Biochemist: How does a minibinder cover exposed hydrophobic side chains while accommodating the charges around them? That is the problem posed by this site on the lasso peptide biosynthesis B2 protein from Microbulbifer elongatus.

Target: MTWLRDGQPRGRPQFKIVDIYRFFVSVGYAVLSKRLLHFRKIVSLADKSRKSAPPAGSVSIESLAALVRIFDWLRPFAFKKTDECFLYCWALSRFLGKYGIYPSWVFAVQEQPFAAHCWLQHESYVLTDIPFNLRRMTPILVI

Starting binder: MSIKFLRKIFSELKKKAKNPKLYRFIEELEKLFSNPDPNELSDEELRRKYKEIREKTGLSESDILDFLEYLYDIESQ

Structure prediction before any mutation:
Amino acid sequence: MTWLRDGQPRGRPQFKIVDIYRFFVSVGYAVLSKRLLHFRKIVSLADKSRKSAPPAGSVSIESLAALVRIFDWLRPFAFKKTDECFLYCWALSRFLGKYGIYPSWVFAVQEQPFAAHCWLQHESYVLTDIPFNLRRMTPILVI
Amino acid sequence: MSIKFLRKIFSELKKKAKNPKLYRFIEELEKLFSNPDPNELSDEELRRKYKEIREKTGLSESDILDFLEYLYDIESQ
């Protein structure tokens, strides 16, 4: 597994007004649905969205990395403490869906020390985490 | 992840990990992923391995979602 943003430029990404709009719509939906819906329903919605998407052509890794940079740059304006991997993955998945990109959502556990974590992944690229930090995690659900 | 969250997970996992199918499922997955190959972890490969082990152990997807929902509820508190 490779970190998607490894070697990417630091600083402000290039983005359009539509990217800002799509970010806040996606985050608003993610926050609201997390408060109103059970975990199982959110997972079902994510799974349905991916399965209902048109067959994707080749996804450019550079385009995907650029979108994740935009999301990560804007995220601090919406999430004040982002210790929660579930909300982050859900919001990012909504944002990428606005661009027709539906990465896999991986839920994993680690036995010693026990930990639970989730992340978004496309092919062997991890969008949300440095893969070294995930090396002892065992995926138990992929949607 | 906070130390408070980890302690809560350990306590509840001990109580909930009495499901022998779930325990076997996690154990089989750990064996499968204990020998990492740098390119073995594509999302397509993860989907394939997850499905194979779930079917091998007889564990329903609903049981896995119940376990994850429990973990999520603990984290959210």
């Amino acid at each position: 597994m490779t970190w998607l943003r490894d070697g990417q430029p630091r600083g402000r990404p290039q983005f359009k007004i539509v990217d800002i709009y799509r970010f806040f719509v996606s985050v608003g939906y993610a926050v609201l649905s997390k408060r109103l819906l059970h975990f199982r329903k959110i997972v079902s919605l994510a799974d349905k969205s991916r399965k209902s998407a048109p067959p994707a052509g080749s996804v450019s890794i550079e385009s995907l990395a650029a979108l994740v940079r935009i999301f990560d740059w804007l995220r601090p304006f919406a999430f004040k403490k982002t210790d929660e991997c579930f909300l982050y993955c859900w919001a990012l998945s909504r944002f990428l869906g606005k661009y027709g990109i539906y990465p896999s959502w991986v839920f994993a556990v680690q036995e010693q020390p026990f930990a639970a974590h989730c992340w978004l992944q496309h092919e062997s690229y991890v969008l949300t985490d440095i893969p070294f930090n995930l090396r002892r995690m065992t995926p138990i659900l992929v949607i | 992840m906070s130390i408070k969250f980890l302690r809560k997970i350990f306590s509840e996992l001990k109580k909930k990990a009495k499901n022998p199918k779930l325990y076997r499922f996690i154990e089989e997955l750990e064996k499968l992923f204990s020998n990492p190959d740098p390119n073995e972890l594509s999302d397509e490969e993860l989907r394939r391995k997850y499905k194979e082990i779930r079917e091998k152990t007889g564990l329903s997807e609903s049981d896995i979602l119940d376990f994850l929902e429990y973990l999520y509820d603990i984290e959210s508190q």

Structural biologist: The starting design sets nonpolar residues against target F39, I140 and L141, and acidic ones against target R40. However reasonable they look, all structures and binding effects here are computed, not measured.

Biochemist: Call the best design so far the template. What do the edits I26M and E30D, in binder helix 2, do?

Structural biologist: Predicted affinity is about unchanged. M26 reaches target V109 and E111, while the shorter D30 leaves both the like-charged target E111 and its contact with target T138. Gains and losses may cancel, and the template stays.

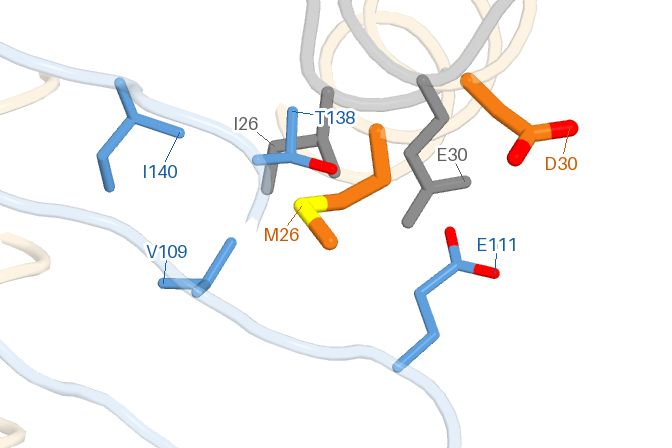
I26M and E30D near target V109, E111 and T138, with old side chains gray, new ones orange and target residues blue. Here and below, any dashes link polar atoms that lie close in one sampled model; the text goes by what most predictions agree on, which may be fewer bonds.

Biochemist: What about M1Q with D43E?

Structural biologist: The pair is expected to hurt. M1 has no steady contact, but D43, in helix 3, hydrogen-bonds to target S104 and the backbone of target E123. A longer side chain may spoil that fit, though the variant has no reliable pose to check.

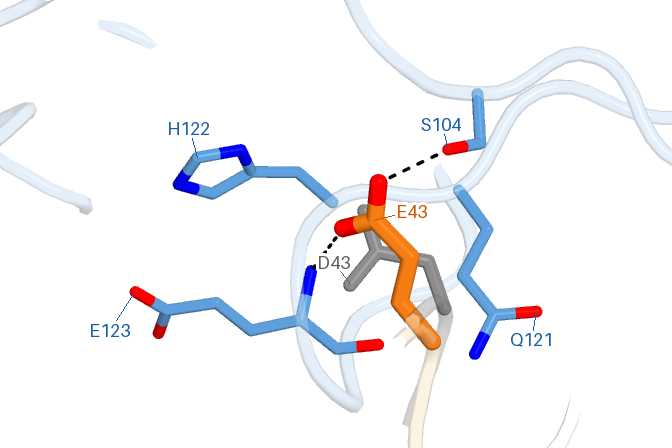
D43E beside target S104, Q121 and E123.

Biochemist: And L65E with S76H, in helix 4?

Structural biologist: Predicted affinity decreases. L65 lies against target R40, while S76 only grazes the target. Glutamate might seem a natural partner for arginine, but no dependable pose emerges; losing leucine's nonpolar surface may be the cost.

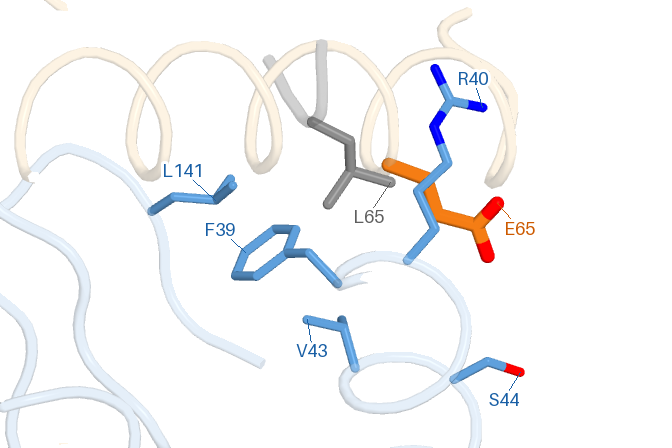
L65E near target F39, R40 and V43.

Biochemist: How do F10E and S42N fare?

Structural biologist: They make no real predicted difference. Position 10 has no steady contact either way, and loop residue N42 rests on target E123 as serine does. Binder N39 gains a hydrogen bond to the backbone of target R135, without evident benefit.

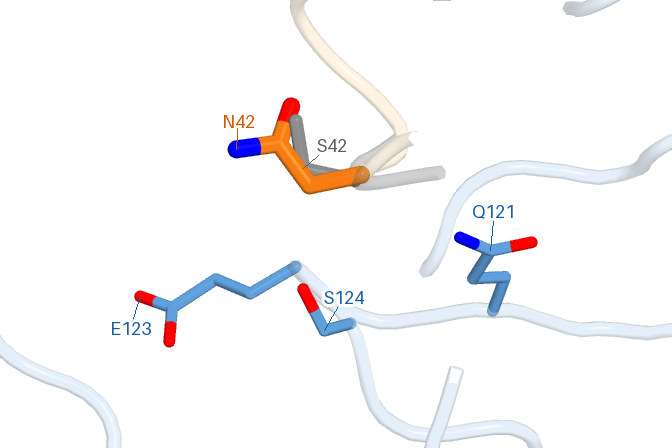
S42N beside target E123.

Biochemist: Suppose D43E is paired with I26V.

Structural biologist: That is a much poorer predicted binder, with no trustworthy pose. I26 has no steady contact to lose, so suspicion again falls on disturbing D43's hydrogen bonds, though the larger drop is unexplained.

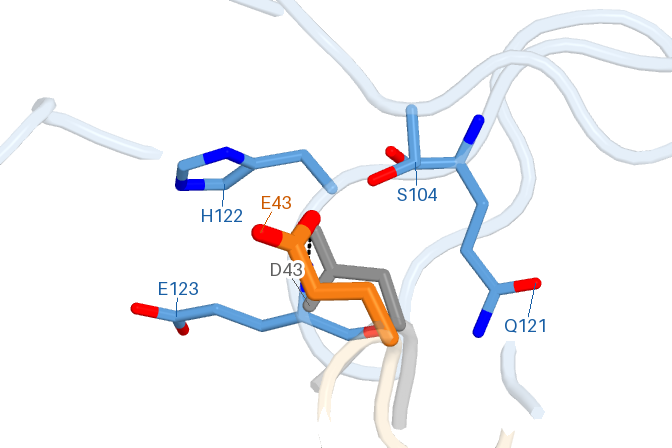
D43E with target S104, H122 and E123.

Biochemist: What happens with D43Y and Y72V?

Structural biologist: Predicted affinity decreases sharply, and the pose is uncertain. A ring may crowd D43's place by target S104, while valine probably cannot span target K34, F39 and F86 as Y72 does from helix 4.

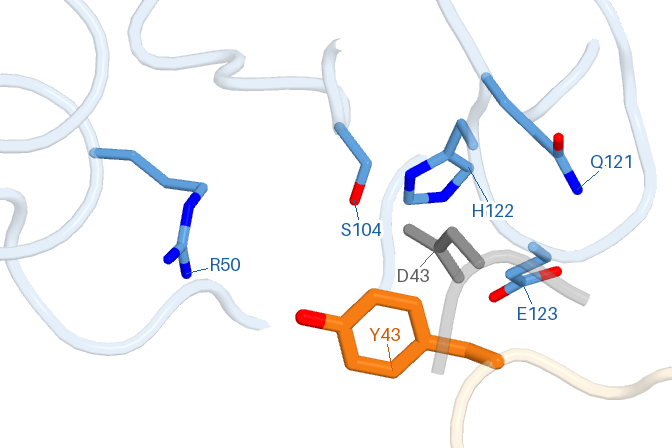
D43Y laid onto the earlier pose, near target S104, Q121 and E123.

Biochemist: And I64V with L68R?

Structural biologist: They are expected to hurt badly. I64 only brushes the target, but L68 nestles among target F39, F107, I140 and L141. No convincing pose results, plausibly because burying a charge among those side chains is costly.

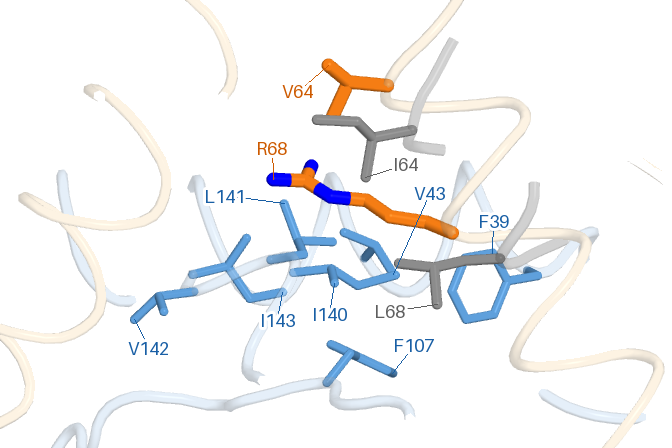
L68R and I64V laid onto the earlier pose, by target F39, F107, I140 and L141.

Biochemist: What of S62G with S76V?

Structural biologist: This is a far poorer predicted binder, lacking a reliable pose. Glycine removes S62's hydrogen bond to target R40 and may loosen helix 4. Valine also favors helices poorly, so the peripheral S76V could contribute.

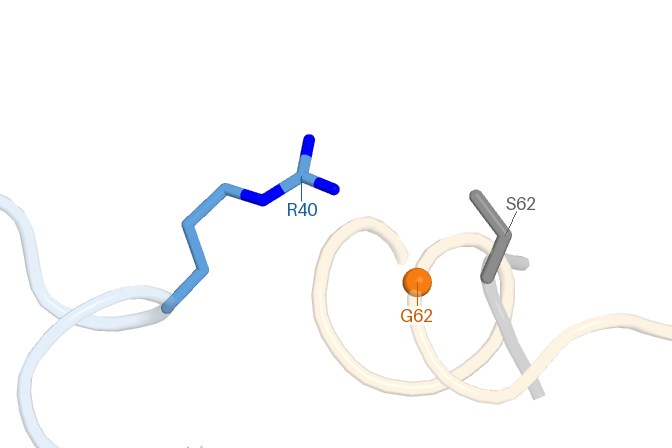
S62G beside target R40.

Biochemist: How about R47L and Y50N, in helix 3?

Structural biologist: Predicted affinity decreases steeply, leaving no credible pose. R47 sits near the like-charged target R50, but hydrogen-bonds to target S104 and the backbone of target I143, which leucine's side chain cannot do. Y50's packing on target I140 and L141 is also at stake.

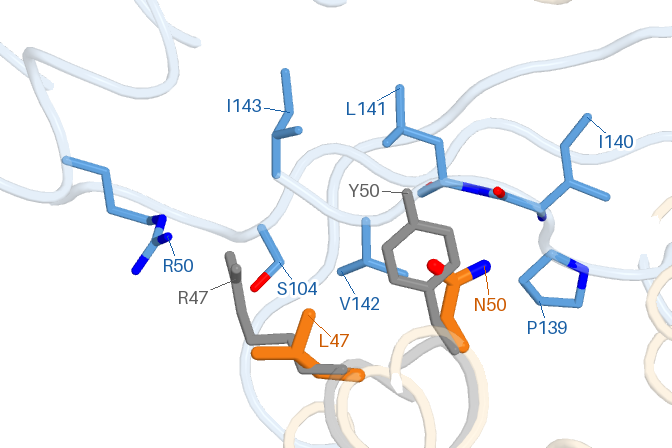
R47L and Y50N laid onto the earlier pose, near target R50, S104, I140 and I143.

Biochemist: What comes of F25D with S62T?

Structural biologist: They are expected to hurt. D25 loses phenylalanine's contact with target I140, and T62 merely skims target R40, without serine's hydrogen bond. Binder Y50 picks up target V142, apparently too little to compensate.

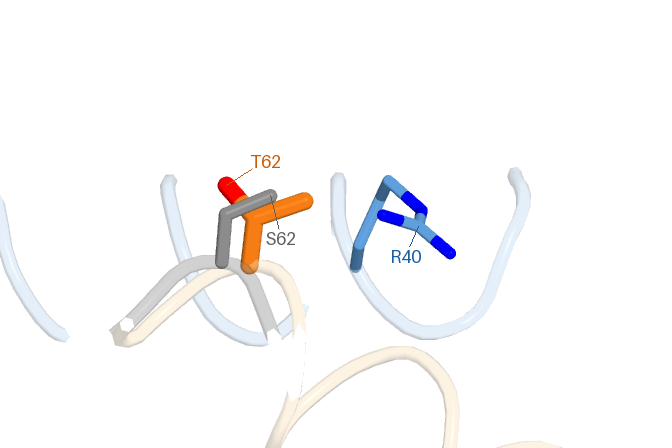
S62T next to target R40.

Biochemist: And two lysines, L29K and E30K?

Structural biologist: Predicted affinity holds roughly steady. K29 trades target I140 for T138 and a hydrogen bond to the backbone of P139, while binder I64 settles onto I140. K30 removes the like-charge pairing with target E111 but scarcely reaches it. The template stays.

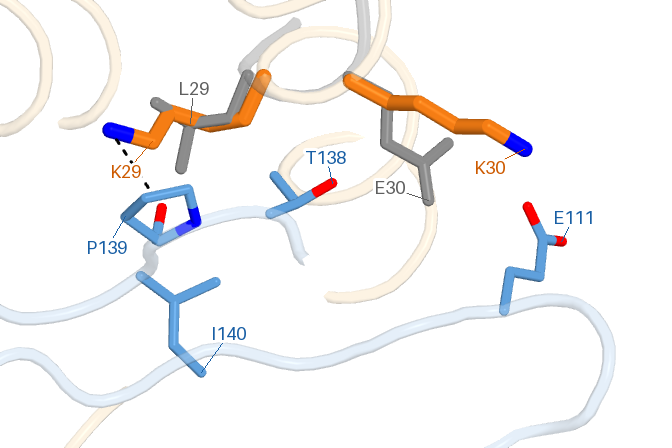
L29K and E30K near target E111, T138, P139 and I140.

Biochemist: What does D43S with E61Q do?

Structural biologist: It makes a much poorer predicted binder, with an unresolved pose. E61, in helix 4, hardly meets target L141, so the likelier explanation is that serine cannot reproduce D43's fit against target S104 and E123.

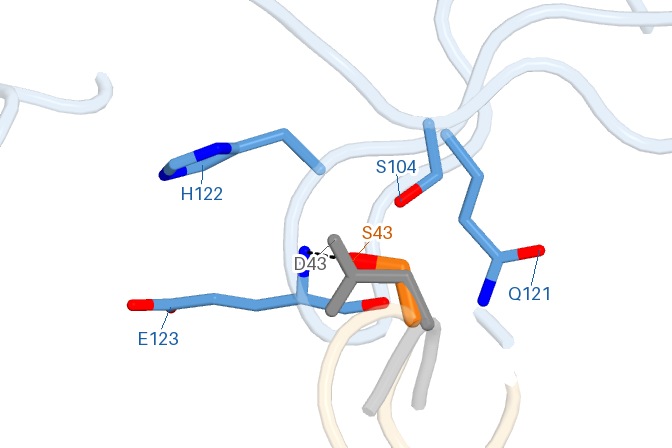
D43S beside target S104 and E123.

Biochemist: And K21N with D43A?

Structural biologist: Again predicted affinity decreases greatly, without a dependable pose. K21, in helix 2, has no steady contact. Alanine gives up D43's side-chain hydrogen bonds and probably offers little packing in return.

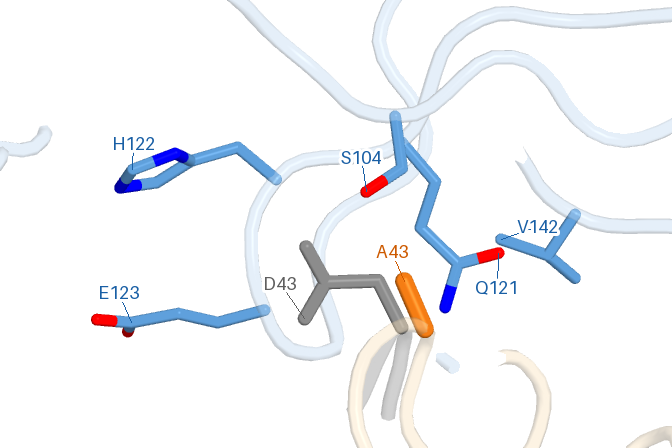
D43A near target S104, Q121 and E123.

Biochemist: What about I9R with Y50E?

Structural biologist: Predicted affinity increases greatly, and this becomes the template. Locally, contacts shrink: R9 only grazes target F114, where isoleucine packs, and E50 keeps target L141 but loses I140. However, binder M1 now lies against target C85, Y88 and H117. A newly seated N-terminus may explain the gain, though neither edit can be credited alone.

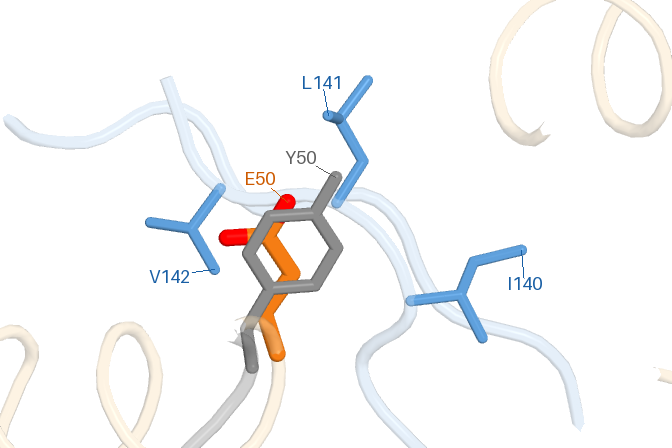
Y50E beside target I140, L141 and V142.

Biochemist: On that template, how do E40F and D43F fare?

Structural biologist: They are expected to hurt severely. Binder F40, in a loop, swaps a hydrogen bond to the backbone of target M1 for packing on target P131, F132 and R135. F43 touches target S104, E123 and V142 but loses D43's hydrogen bonds, including the backbone pairing with E123. Binder K4 also loses its backbone bond to target A116, suggesting that the bulky rings shift the whole binder.

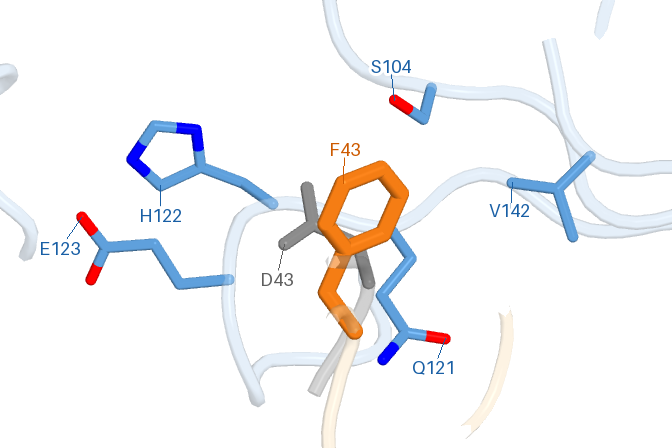
D43F near target S104, E123 and V142.

Biochemist: And D43V with E50V?

Structural biologist: This is a better predicted binder, and the new template. V43 lacks aspartate's side-chain hydrogen bonds, yet packs on target S104 and Q121 and keeps the backbone pairing with target E123. V50 puts nonpolar surface on target P139 and I140, and binder L29 and F33 regain I140 and P139, respectively. So aspartate is dispensable here, although E50V could be supplying the gain.

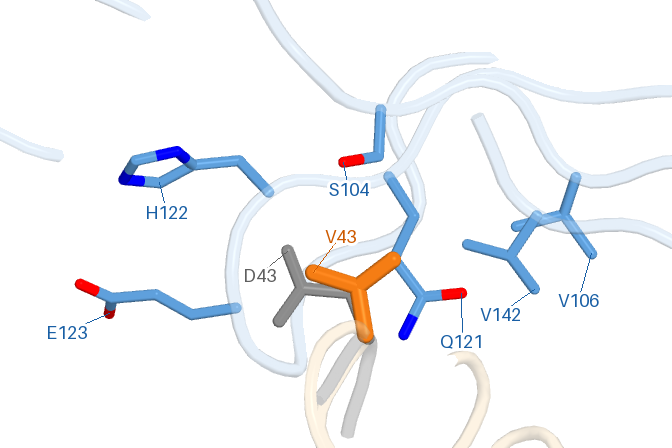
D43V beside target S104, Q121 and E123.

Biochemist: What follows from V43T with I64W?

Structural biologist: Predicted affinity decreases markedly, and no reliable pose remains. Threonine puts a hydroxyl into valine's contact with target S104 and Q121, while tryptophan may be too large where I64 meets target I140. Either could be responsible.

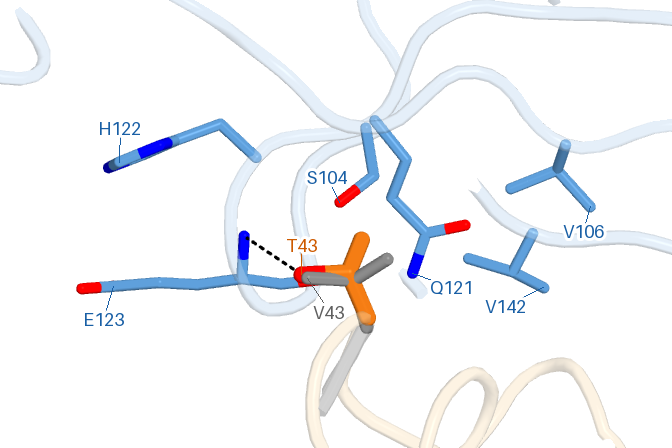
V43T near target S104, Q121 and E123.

Biochemist: Which design comes out best overall?

Structural biologist: The one carrying I9R, D43V and Y50V, a far better predicted binder than the start, with a confidently modelled interface.

Final binder: MSIKFLRKRFSELKKKAKNPKLYRFIEELEKLFSNPDPNELSVEELRRKVKEIREKTGLSESDILDFLEYLYDIESQ

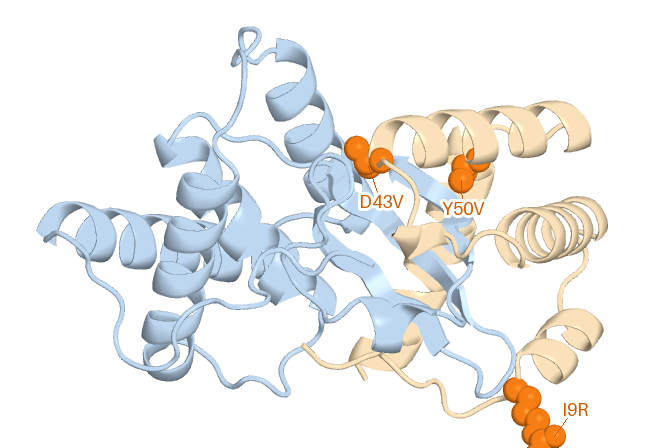
The final complex, with the target pale blue, the binder pale orange and side chains that differ from the start as orange spheres.

Biochemist: So what does this target want?

Structural biologist: The predictions favor a nonpolar center: binder F25, I64, F67 and L68 around target I140, with L68 and Y72 covering target F39 and F107, and a compact V50 by target P139. At the edge, they favor keeping D66 and E69 salt-bridged to target R40, serine at 62, and R47 hydrogen-bonded to target S104. Position 43 suits valine or aspartate, with its backbone paired to target E123. The best design also lays its N-terminus along target F114 to H117, with backbone bonds from K4 and L6.

Because the edits come in pairs, the cautions are inferences: avoid charges at 25, 65 and 68, large rings at 43 and 64, and shrinking Y72. Extra contacts seem of little value when they displace backbone hydrogen bonds.